Designing a minibinder against a Methylomonas transglycosylase

The starting design is a 70-residue minibinder that lays its sheet against a transglycosylase from Methylomonas, or possibly one domain of it. All structures and binding effects here come from computation, not measurement.

Target sequence: MVSSFSNELSWAAENQSSERSASILSAKSLLQTTVWGDVAARHQLDPYVLYAVALIESRNHHQKNQVTPWPWALNHAGKAIITTNKQDAIIQLKQLLKEGNRNVDIGIMQVNLRWHGHRVDKPEQLLDPTTNLEIGAELLAKAIQSSPDNFALGVGRYYNWKNIPAAIEYGQNVITLAAHIRTII

Starting binder: METLAERALRLYRESRGEGVRVLSDDGRTVTFEVDDDESDYYYIVVAVLDDAGEYKILSLEKRPKSERRQ

A model of the two together, with the target as the first chain:
């Protein structure tokens, strides 16, 4: 996970003018024409929190033109590999596996293969956006449920279960981003 | 007024994928490009089939037309 969470809020503010609806998906479009509302409802999640986690996890912070979470994203040893389509991402994933690497964050929710690969029959199935999002949403829901009295800690356990200060910081960043996204109509 | 996401899906459906440049399609997830005729930008769109068999937008990525390989 990259450490530039505040850059998402900065980027959103800079693009509030004529590009707001195209930059984040309008609130109406996010709830009515995207999968985020459907998946969030299935896992009893706030859809803006789910979307904010996905955005923090898979948006390419080095390209300002990437304004949504991105499914063709891999991360290994802190190095992001972003492709324009699924086939190229599968090729890159298979190369990492051939080299013996299993500590790989995969897809729109950056689901880790070493820890969660048992949830699929083949590693490349984690690149399927529906599969990835459902698994990520389940993991997020369980993280939140683990800390019913501290929501920021619960959300942040998606990032780091054991390091409480890091989890709280991540969760607070998610909550702030989700609140900002909710105000953009 | 039609959102960008609604327009992208409409253009894909009306052309049966031929009116847009399809980058990949695995039968559940399609990635395609949609031009904005009113600007110097285009969009890379990722859409997925839901349980009802309807495409829903997963991702949009805005790109300058000047950077497109055509």
């Amino acid at each position: 996970m990259v450490s530039s969470f505040s850059n998402e809020l900065s980027w959103a503010a800079e693009n509030q003018s004529s590009e707001r609806s195209a930059s984040i998906l309008s609130a109406k479009s996010l709830l009515q024409t995207t999968v985020w509302g459907d998946v969030a409802a299935r896992h009893q999640l706030d859809p803006y929190v789910l979307y904010a986690v996905a955005l923090i996890e898979s948006r390419n912070h080095h390209q300002k033109n990437q304004v949504t979470p991105w499914p063709w994203a891999l991360n290994h040893a802190g190095k992001a590999i972003i492709t324009t389509n699924k086939q190229d991402a599968i090729i890159q994933l298979k190369q990492l596996l051939k080299e013996g690497n299993r500590n790989v964050d995969i897809g729109i929710m950056q689901v880790n293969l070493r820890w969660h690969g048992h949830r699929v029959d083949k590693p490349e199935q984690l690149l399927d956006p529906t599969t990835n999002l459902e698994i990520g949403a389940e993991l997020l829901a369980k993280a939140i449920q683990s800390s019913p009295d501290n929501f920021a800690l619960g959300v942040g356990r998606y990032y780091n279960w054991k390091n409480i200060p890091a989890a709280i910081e991540y969760g607070q960043n998610v909550i702030t981003l989700a609140a900002h996204i909710r105000t953009i109509i | 007024m039609e959102t960008l996401a609604e327009r992208a899906l409409r253009l894909y459906r009306e052309s049966r994928g031929e009116g847009v440049r399809v980058l990949s399609d695995d039968g559940r997830t399609v990635t395609f490009e949609v031009d904005d005729d009113e600007s110097d930008y285009y969009y890379i769109v990722v859409a997925v089939l839901d349980d009802a068999g309807e495409y829903k937008i997963l991702s949009l990525e805005k790109r300058p037309k000047s950077e497109r390989r055509q």

The binder's Thr29, Ile44, Val46, Val48 and Leu58 cover a largely nonpolar target surface that includes Val35, Trp36, Trp70, Pro71, Trp72 and Pro129. Its fourth strand hydrogen-bonds to the target's Thr33, Trp36, Asn65, Thr68 and Pro69.

Each design is compared with the baseline, the best so far, which stays unless beaten. Mutated residues belong to the binder, and their contact partners to the target.

1. Can p.Thr31Ile + p.Lys56Arg + p.Glu61Phe be regarded as beneficial for engaging the target? Thr31 grazes Trp72 and Thr84, Lys56 rests on Thr33 to Val35 and pairs with Asp38, and Glu61 lies against Gln66 and Trp70. No, the combination is predicted to be detrimental. No reliable pose emerges, so contacts cannot show which mutation is responsible.

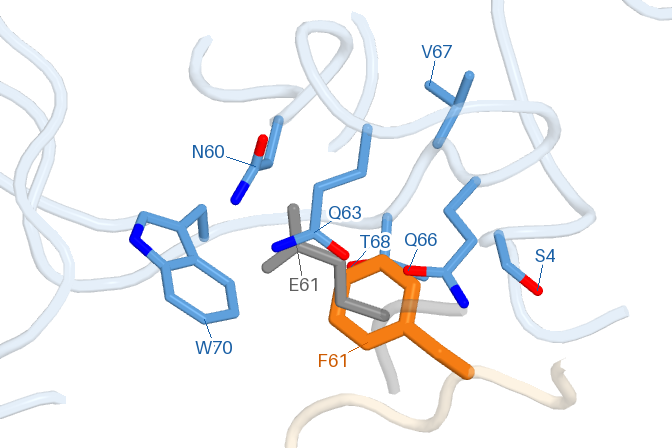
Binder mutation p.Glu61Phe near target Gln66 and Trp70, with the old side chain gray, the new one orange and target residues blue. Dashes in these pictures mark polar contacts in a single prediction; a bond that most other predictions lack is treated as absent in the text.

2. Does p.Thr29Ile + p.Ser59Phe + p.Leu60Ser do anything to binding? Thr29 touches Trp72 and Pro129, Ser59 hydrogen-bonds to the Pro69 backbone, and Leu60 meets Leu25 while its backbone bonds to Thr68. Yes, predicted binding weakens. The pose is uncertain, but phenylalanine cannot make serine's side-chain hydrogen bond, which may contribute.

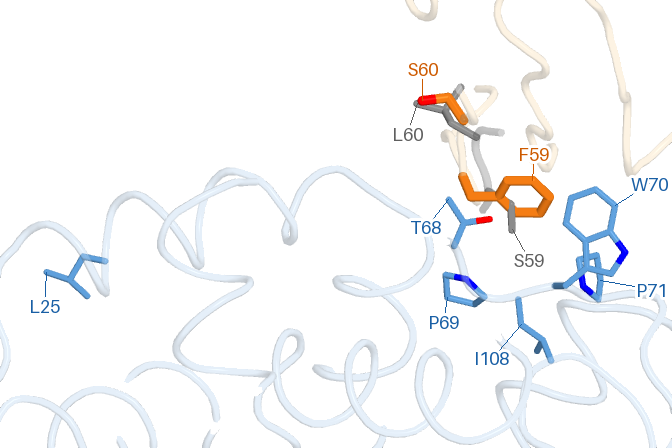
The p.Ser59Phe + p.Leu60Ser sites, with target Leu25, Thr68, Pro69 and Trp70.

3. Would p.Tyr41Leu + p.Val48Ile + p.Lys62Tyr compromise the binder's hold? Tyr41 brushes Glu19, Val48 sits on Val35 and Pro129, and Lys62 has a salt bridge to Glu19 and backbone bonds to Asn65. Yes, the modelled hold loosens. With no dependable placement, the cause stays open.

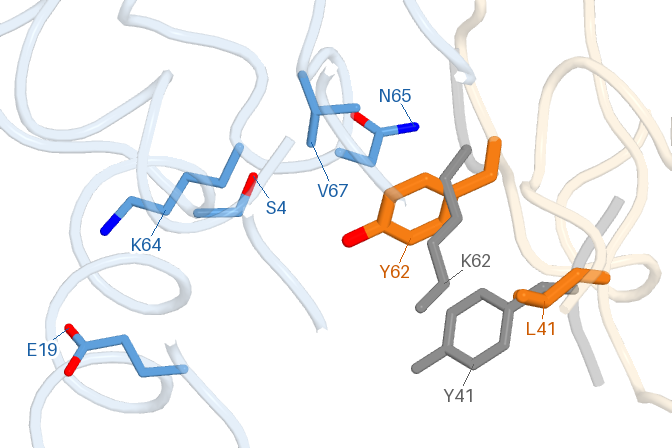
The p.Lys62Tyr + p.Tyr41Leu sites, with target Glu19 and Asn65.

4. Can p.Ser59Asp + p.Leu60Phe + p.Lys62Glu be considered beneficial? The original residues hydrogen-bond to Pro69, Thr68 and Asn65, respectively. No, it is computed to be severely detrimental, and the binder finds no convincing position. One possible reason is that aspartate, ordinarily unable to donate a hydrogen bond, faces a backbone carbonyl.

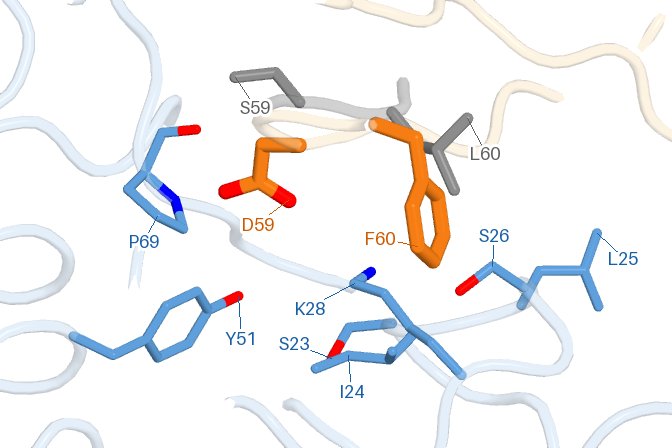
The p.Leu60Phe + p.Ser59Asp sites, with target Leu25 and Pro69.

5. Does p.Ser24Arg + p.Ile44Val + p.Leu60Phe affect binding at all? Ser24 skims Asn85 and Lys86, Ile44 leans on Trp70, and Leu60 on Leu25. Yes, binding is expected to weaken. The placement is unresolved, though arginine would bring positive charge near the target's Lys86, and valine offers Trp70 less surface.

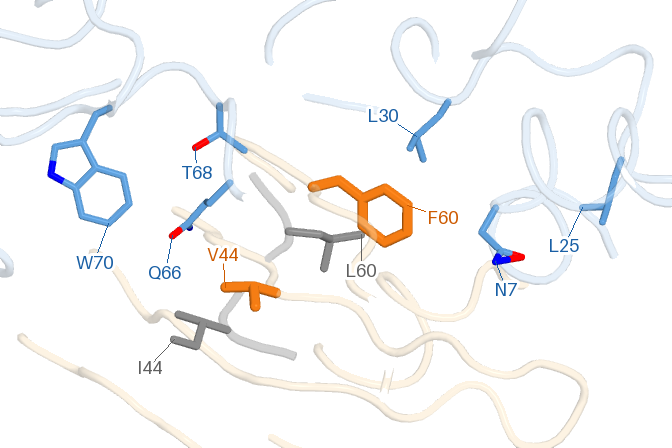
The p.Leu60Phe + p.Ile44Val sites, with target Leu25, Thr68 and Trp70.

6. Would p.Asp37Glu + p.Ile57Gly + p.Arg63Val loosen the hold? Asp37 has no lasting contact, Ile57 pairs backbones with Thr33, and Arg63 only brushes Gln63, Asn65 and Thr84. Yes, the prediction is a poorer hold, without a trustworthy pose. Glycine's flexibility may unsettle the binder's fourth strand.

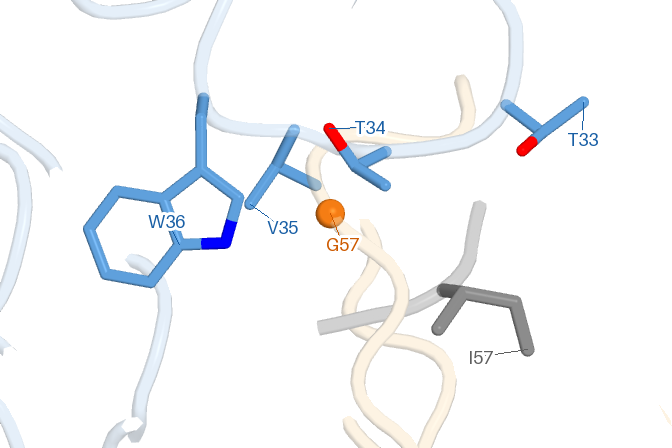
The p.Ile57Gly variant laid onto the baseline's pose, beside target Thr33 to Trp36.

7. Can p.Ala5Asp + p.Ser24Asp + p.Glu61Phe be regarded as beneficial? Ala5 grazes Leu25, Ser24 skims Asn85 and Lys86, and Glu61 meets Gln66 and Trp70. Yes, the predicted benefit is large, and this becomes the baseline. Asp24 packs against Asn85 and Lys86 and hydrogen-bonds to the backbones of Lys86 and Gln87. Phe61 contacts Asn65, Gln66 and Trp70, while Asp5 has no steady partner. The pose shifts, costing the binder its Lys56 salt bridge and Leu58 backbone bond. A carboxylate suited to backbone NH groups and a ring against tryptophan could both help, but Phe61 also appears in design 1, so it does not guarantee a gain.

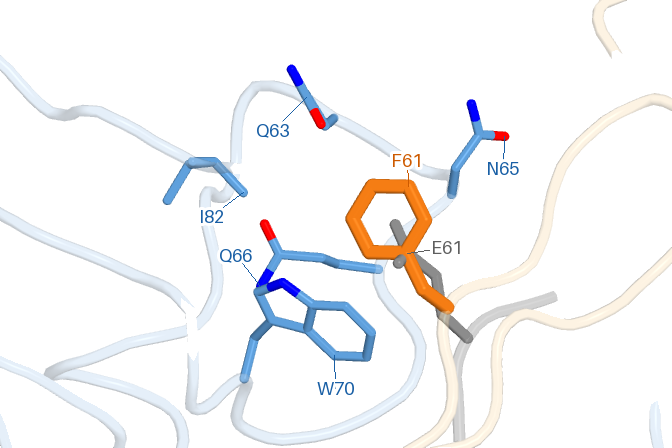
The p.Glu61Phe site, with target Asn65, Gln66 and Trp70.

8. Does p.Leu58Phe + p.Leu60Val + p.Lys62Ile do anything to binding? In the new baseline, Leu58 nestles against Trp36, Ile108 and Pro129, while the Leu60 and Lys62 backbones bond to Thr68 and Asn65. Yes, predicted binding weakens sharply. Phe58 additionally reaches Val35 and Leu133, and positions 60 and 62 still bond to their partners. The pose moves, perhaps to accommodate the ring; more contacts need not mean a better fit.

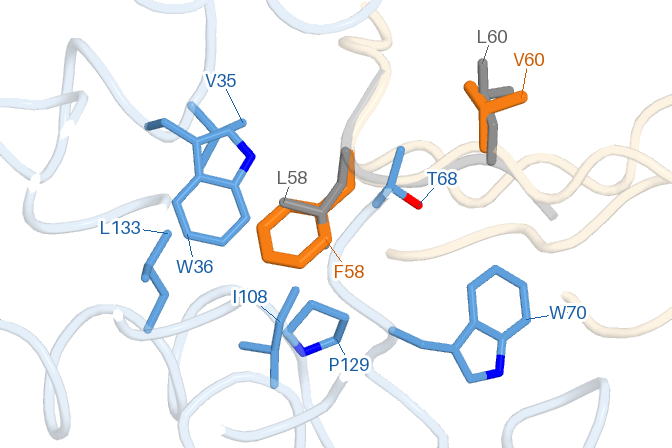
The p.Leu58Phe + p.Leu60Val sites, with target Trp36, Thr68, Ile108 and Leu133.

9. Would p.Asp5His + p.Ile57Asp + p.Leu60Phe compromise the hold? Asp5 and Ile57 have no steady partners, and Leu60 bonds to Thr68 through its backbone. Yes, the computed hold suffers badly, and no credible pose remains. The baseline contacts do not explain this, although aspartate is a poor strand former.

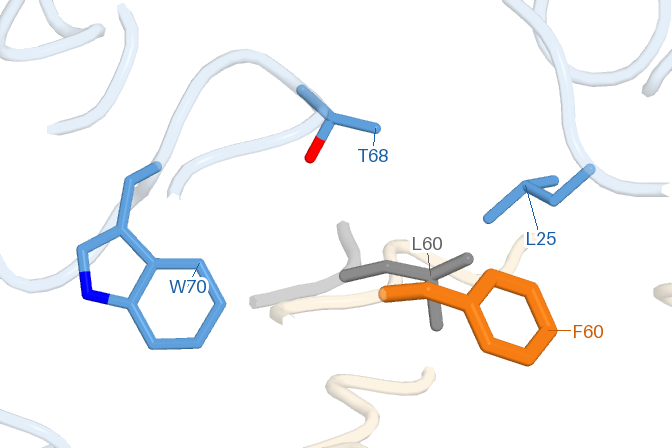
The p.Leu60Phe variant laid onto the baseline's pose, with target Leu25, Thr68 and Trp70.

10. Can p.Ile44Leu + p.Phe61Trp + p.Lys62Asp be counted as beneficial? Ile44 touches Trp70 and Thr84, Phe61 touches Asn65, Gln66 and Trp70, and Lys62 pairs backbones with Asn65. Yes, it is predicted to be beneficial and becomes the baseline. As the pose shifts, Trp61 spreads across Asn60, His62, Gln63, Trp70, Ile82 and Thr84. Leu44 keeps the same partners, and Asp62 touches Asn65 without the backbone bond. The binder's Leu23 gains Asn85, while Asp24 loses its bond to Gln87. The broader indole ring plausibly fills this site better, though it is not tested alone.

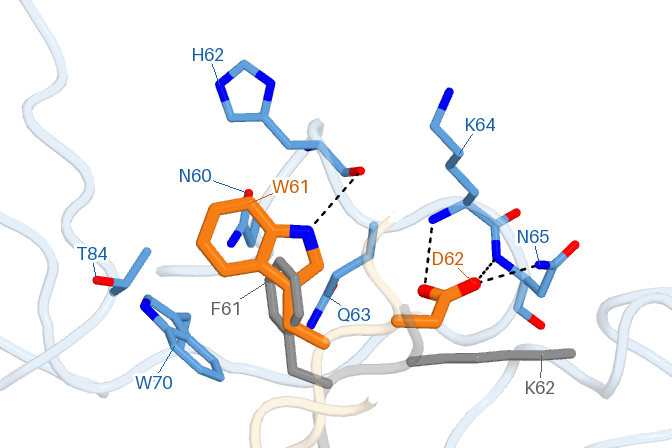
The p.Phe61Trp + p.Lys62Asp sites, with target Asn60, His62, Asn65 and Trp70.

11. Does p.Met1Gln + p.Arg13Ile + p.Leu58Arg change binding? Only Leu58 has steady contacts, with Trp36, Ile108 and Pro129. Yes, modelled binding becomes far weaker. No clear pose is found, but burying a charge in that hydrophobic patch is a likely cause.

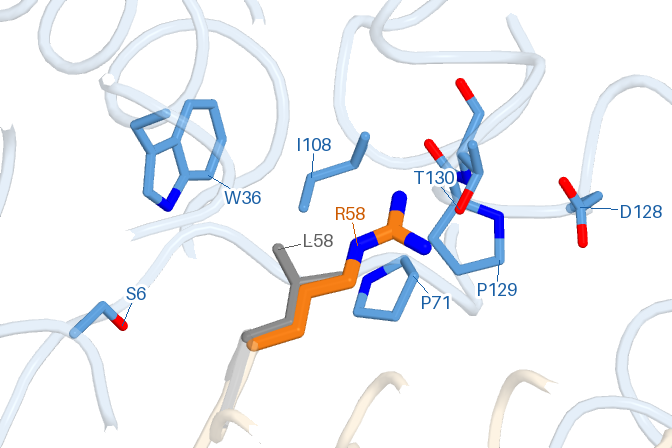
The p.Leu58Arg variant laid onto the baseline's pose, with target Trp36, Ile108 and Pro129.

12. Would p.Tyr12Lys + p.Leu44Arg + p.Val48Ile weaken the hold? Tyr12 has no regular partner, Leu44 rests on Trp70 and Thr84, and Val48 on Val35 and Pro129. Yes, the hold is expected to slacken. Arg44 keeps only Trp70, while Ile48 retains both partners. In the shifted pose the binder gains some contacts, but its Val46 leaves Trp72 and its Asp51 loses a salt bridge to Arg42. Extra bulk at 44 or 48 may disturb the sheet's seating.

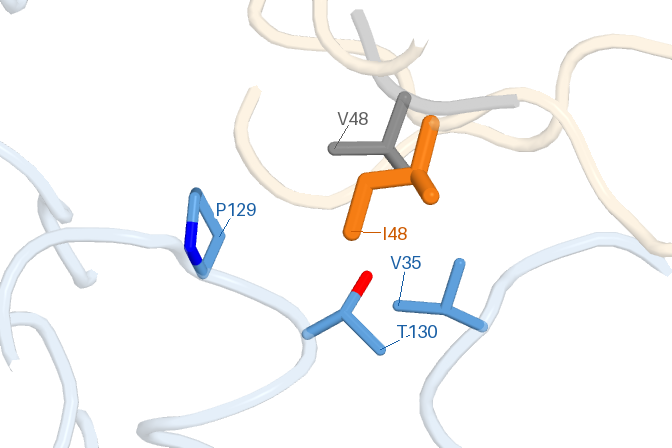
The p.Val48Ile site, with target Val35, Pro129 and Thr130.

13. Can p.Glu6Gln + p.Tyr41Phe + p.Leu58Phe be regarded as beneficial? Glu6 lacks a steady contact, Tyr41 brushes Asn65, and Leu58 sits against Trp36, Ile108 and Pro129. No, the predicted effect is detrimental. Gln6 and Phe41 merely graze the target. Phe58 again adds Val35 and Leu133, now with a backbone bond to Trp36, and the pose again shifts. The added contacts do not explain the loss, but the repeat suggests that leucine fits better.

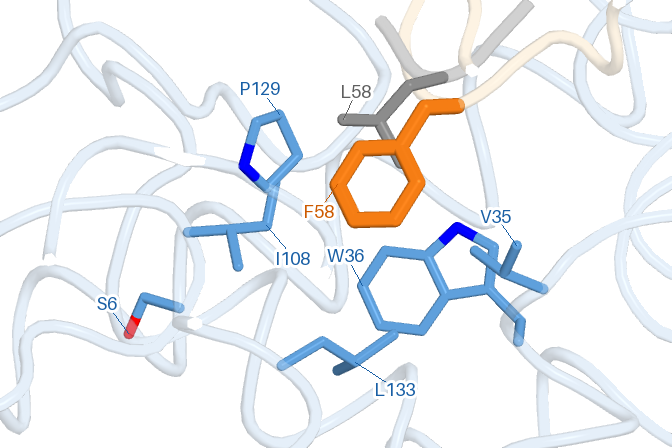
The p.Leu58Phe site, with target Val35, Trp36, Ile108, Pro129 and Leu133.

14. Does p.Glu2Gln + p.Glu6Thr + p.Thr31Asp do anything to binding at all? Neither glutamate has a lasting contact, and Thr31 hydrogen-bonds to Trp72. Not really; the computed effect is about neutral, so the baseline stays. Asp31 keeps that bond and adds packing against Trp72 and Asn85 and a bond to the Lys86 backbone. However, the binder shifts, its Asp24 trades Lys86 for Gln87, and its Leu44 leaves Trp70. Gains and losses may cancel.

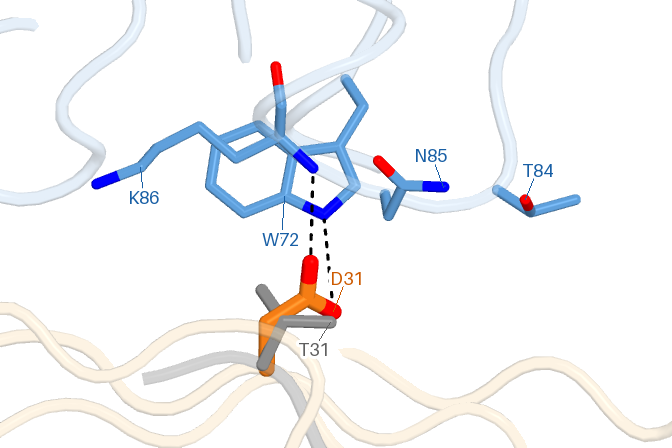
The p.Thr31Asp site, with target Trp72, Thr84, Asn85 and Lys86.

15. Would p.Asp26Tyr + p.Val46Ser + p.Ile57Ser compromise the hold? Asp26 forms a salt bridge with Lys86, though close to the like-charged Asp128. Val46 covers Trp70, Pro71 and Trp72, and Ile57 has no steady partner. Yes, the predicted hold is much poorer, with no settled pose. Removing both a charge pair and central nonpolar packing probably accounts for it.

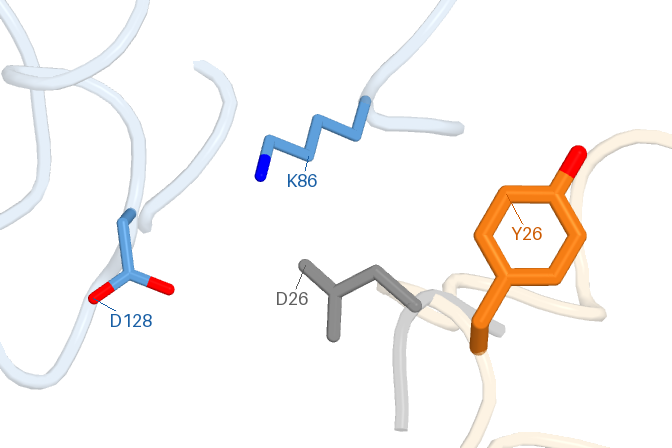
The p.Asp26Tyr variant laid onto the baseline's pose, with target Lys86 and Asp128.

16. Can p.Glu6Phe + p.Lys56Thr + p.Trp61Leu be considered beneficial? Glu6 has no steady contact, Lys56 skims Thr33 and Val35, and Trp61 spans Asn60, His62, Gln63, Trp70, Ile82 and Thr84. No, it is modelled as detrimental. The pose shifts and Thr56 meets Thr34. Leu61 keeps Asn60, His62 and Trp70 and gains Thr68, but loses the rest, suggesting that it is too small for this site.

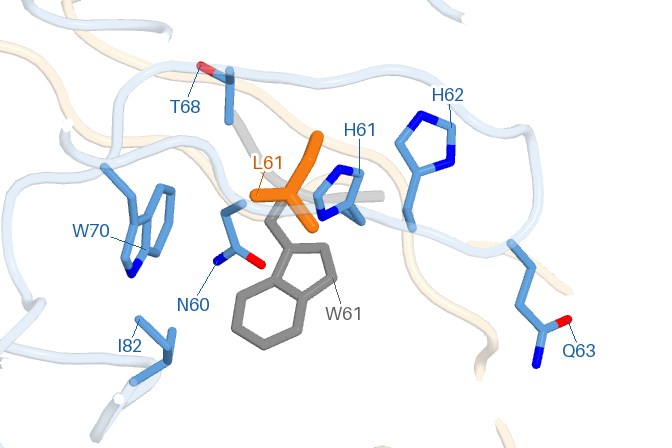
The p.Trp61Leu site, with target Asn60, His62, Gln63, Trp70 and Ile82.

Design 10 is the best overall, with a confidently modelled interface and a large predicted advantage over the start. It carries p.Ala5Asp + p.Ser24Asp + p.Ile44Leu + p.Glu61Trp + p.Lys62Asp.

Final binder: METLDERALRLYRESRGEGVRVLDDDGRTVTFEVDDDESDYYYLVVAVLDDAGEYKILSLWDRPKSERRQ

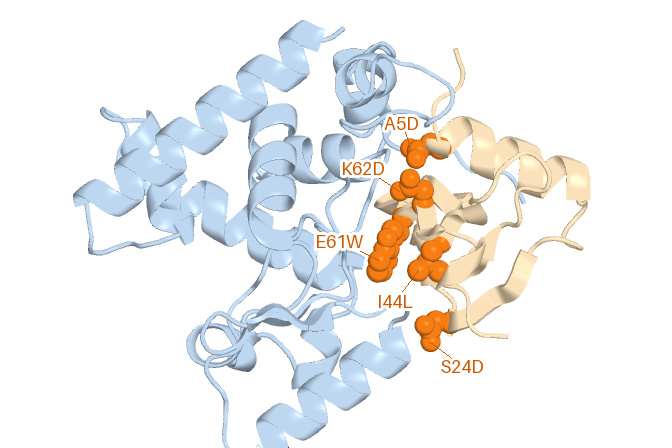
The whole final complex, with the target pale blue, the binder pale orange and side chains that differ from the start as orange spheres.

The predictions favor a binder that covers the target's Trp70 to Trp72, Trp36 and Pro129 with moderately sized side chains: Thr29, Leu44, Val46, Val48 and Leu58. They favor a large aromatic at binder position 61, with tryptophan the best tried. Around this core, the favored design places Asp24 and Asp26 by the target's Lys86, Asp51 by Arg42, and small hydrogen-bonding residues at 31 and 59, for Trp72 and the Pro69 backbone.

The predictions disfavor designs with phenylalanine or arginine at binder position 58, arginine at 24 or 44, isoleucine at 48, serine at 46, or any tested replacement of Ile57, Ser59 or Leu60. Because mutations always come in threes, each single-position preference remains an inference.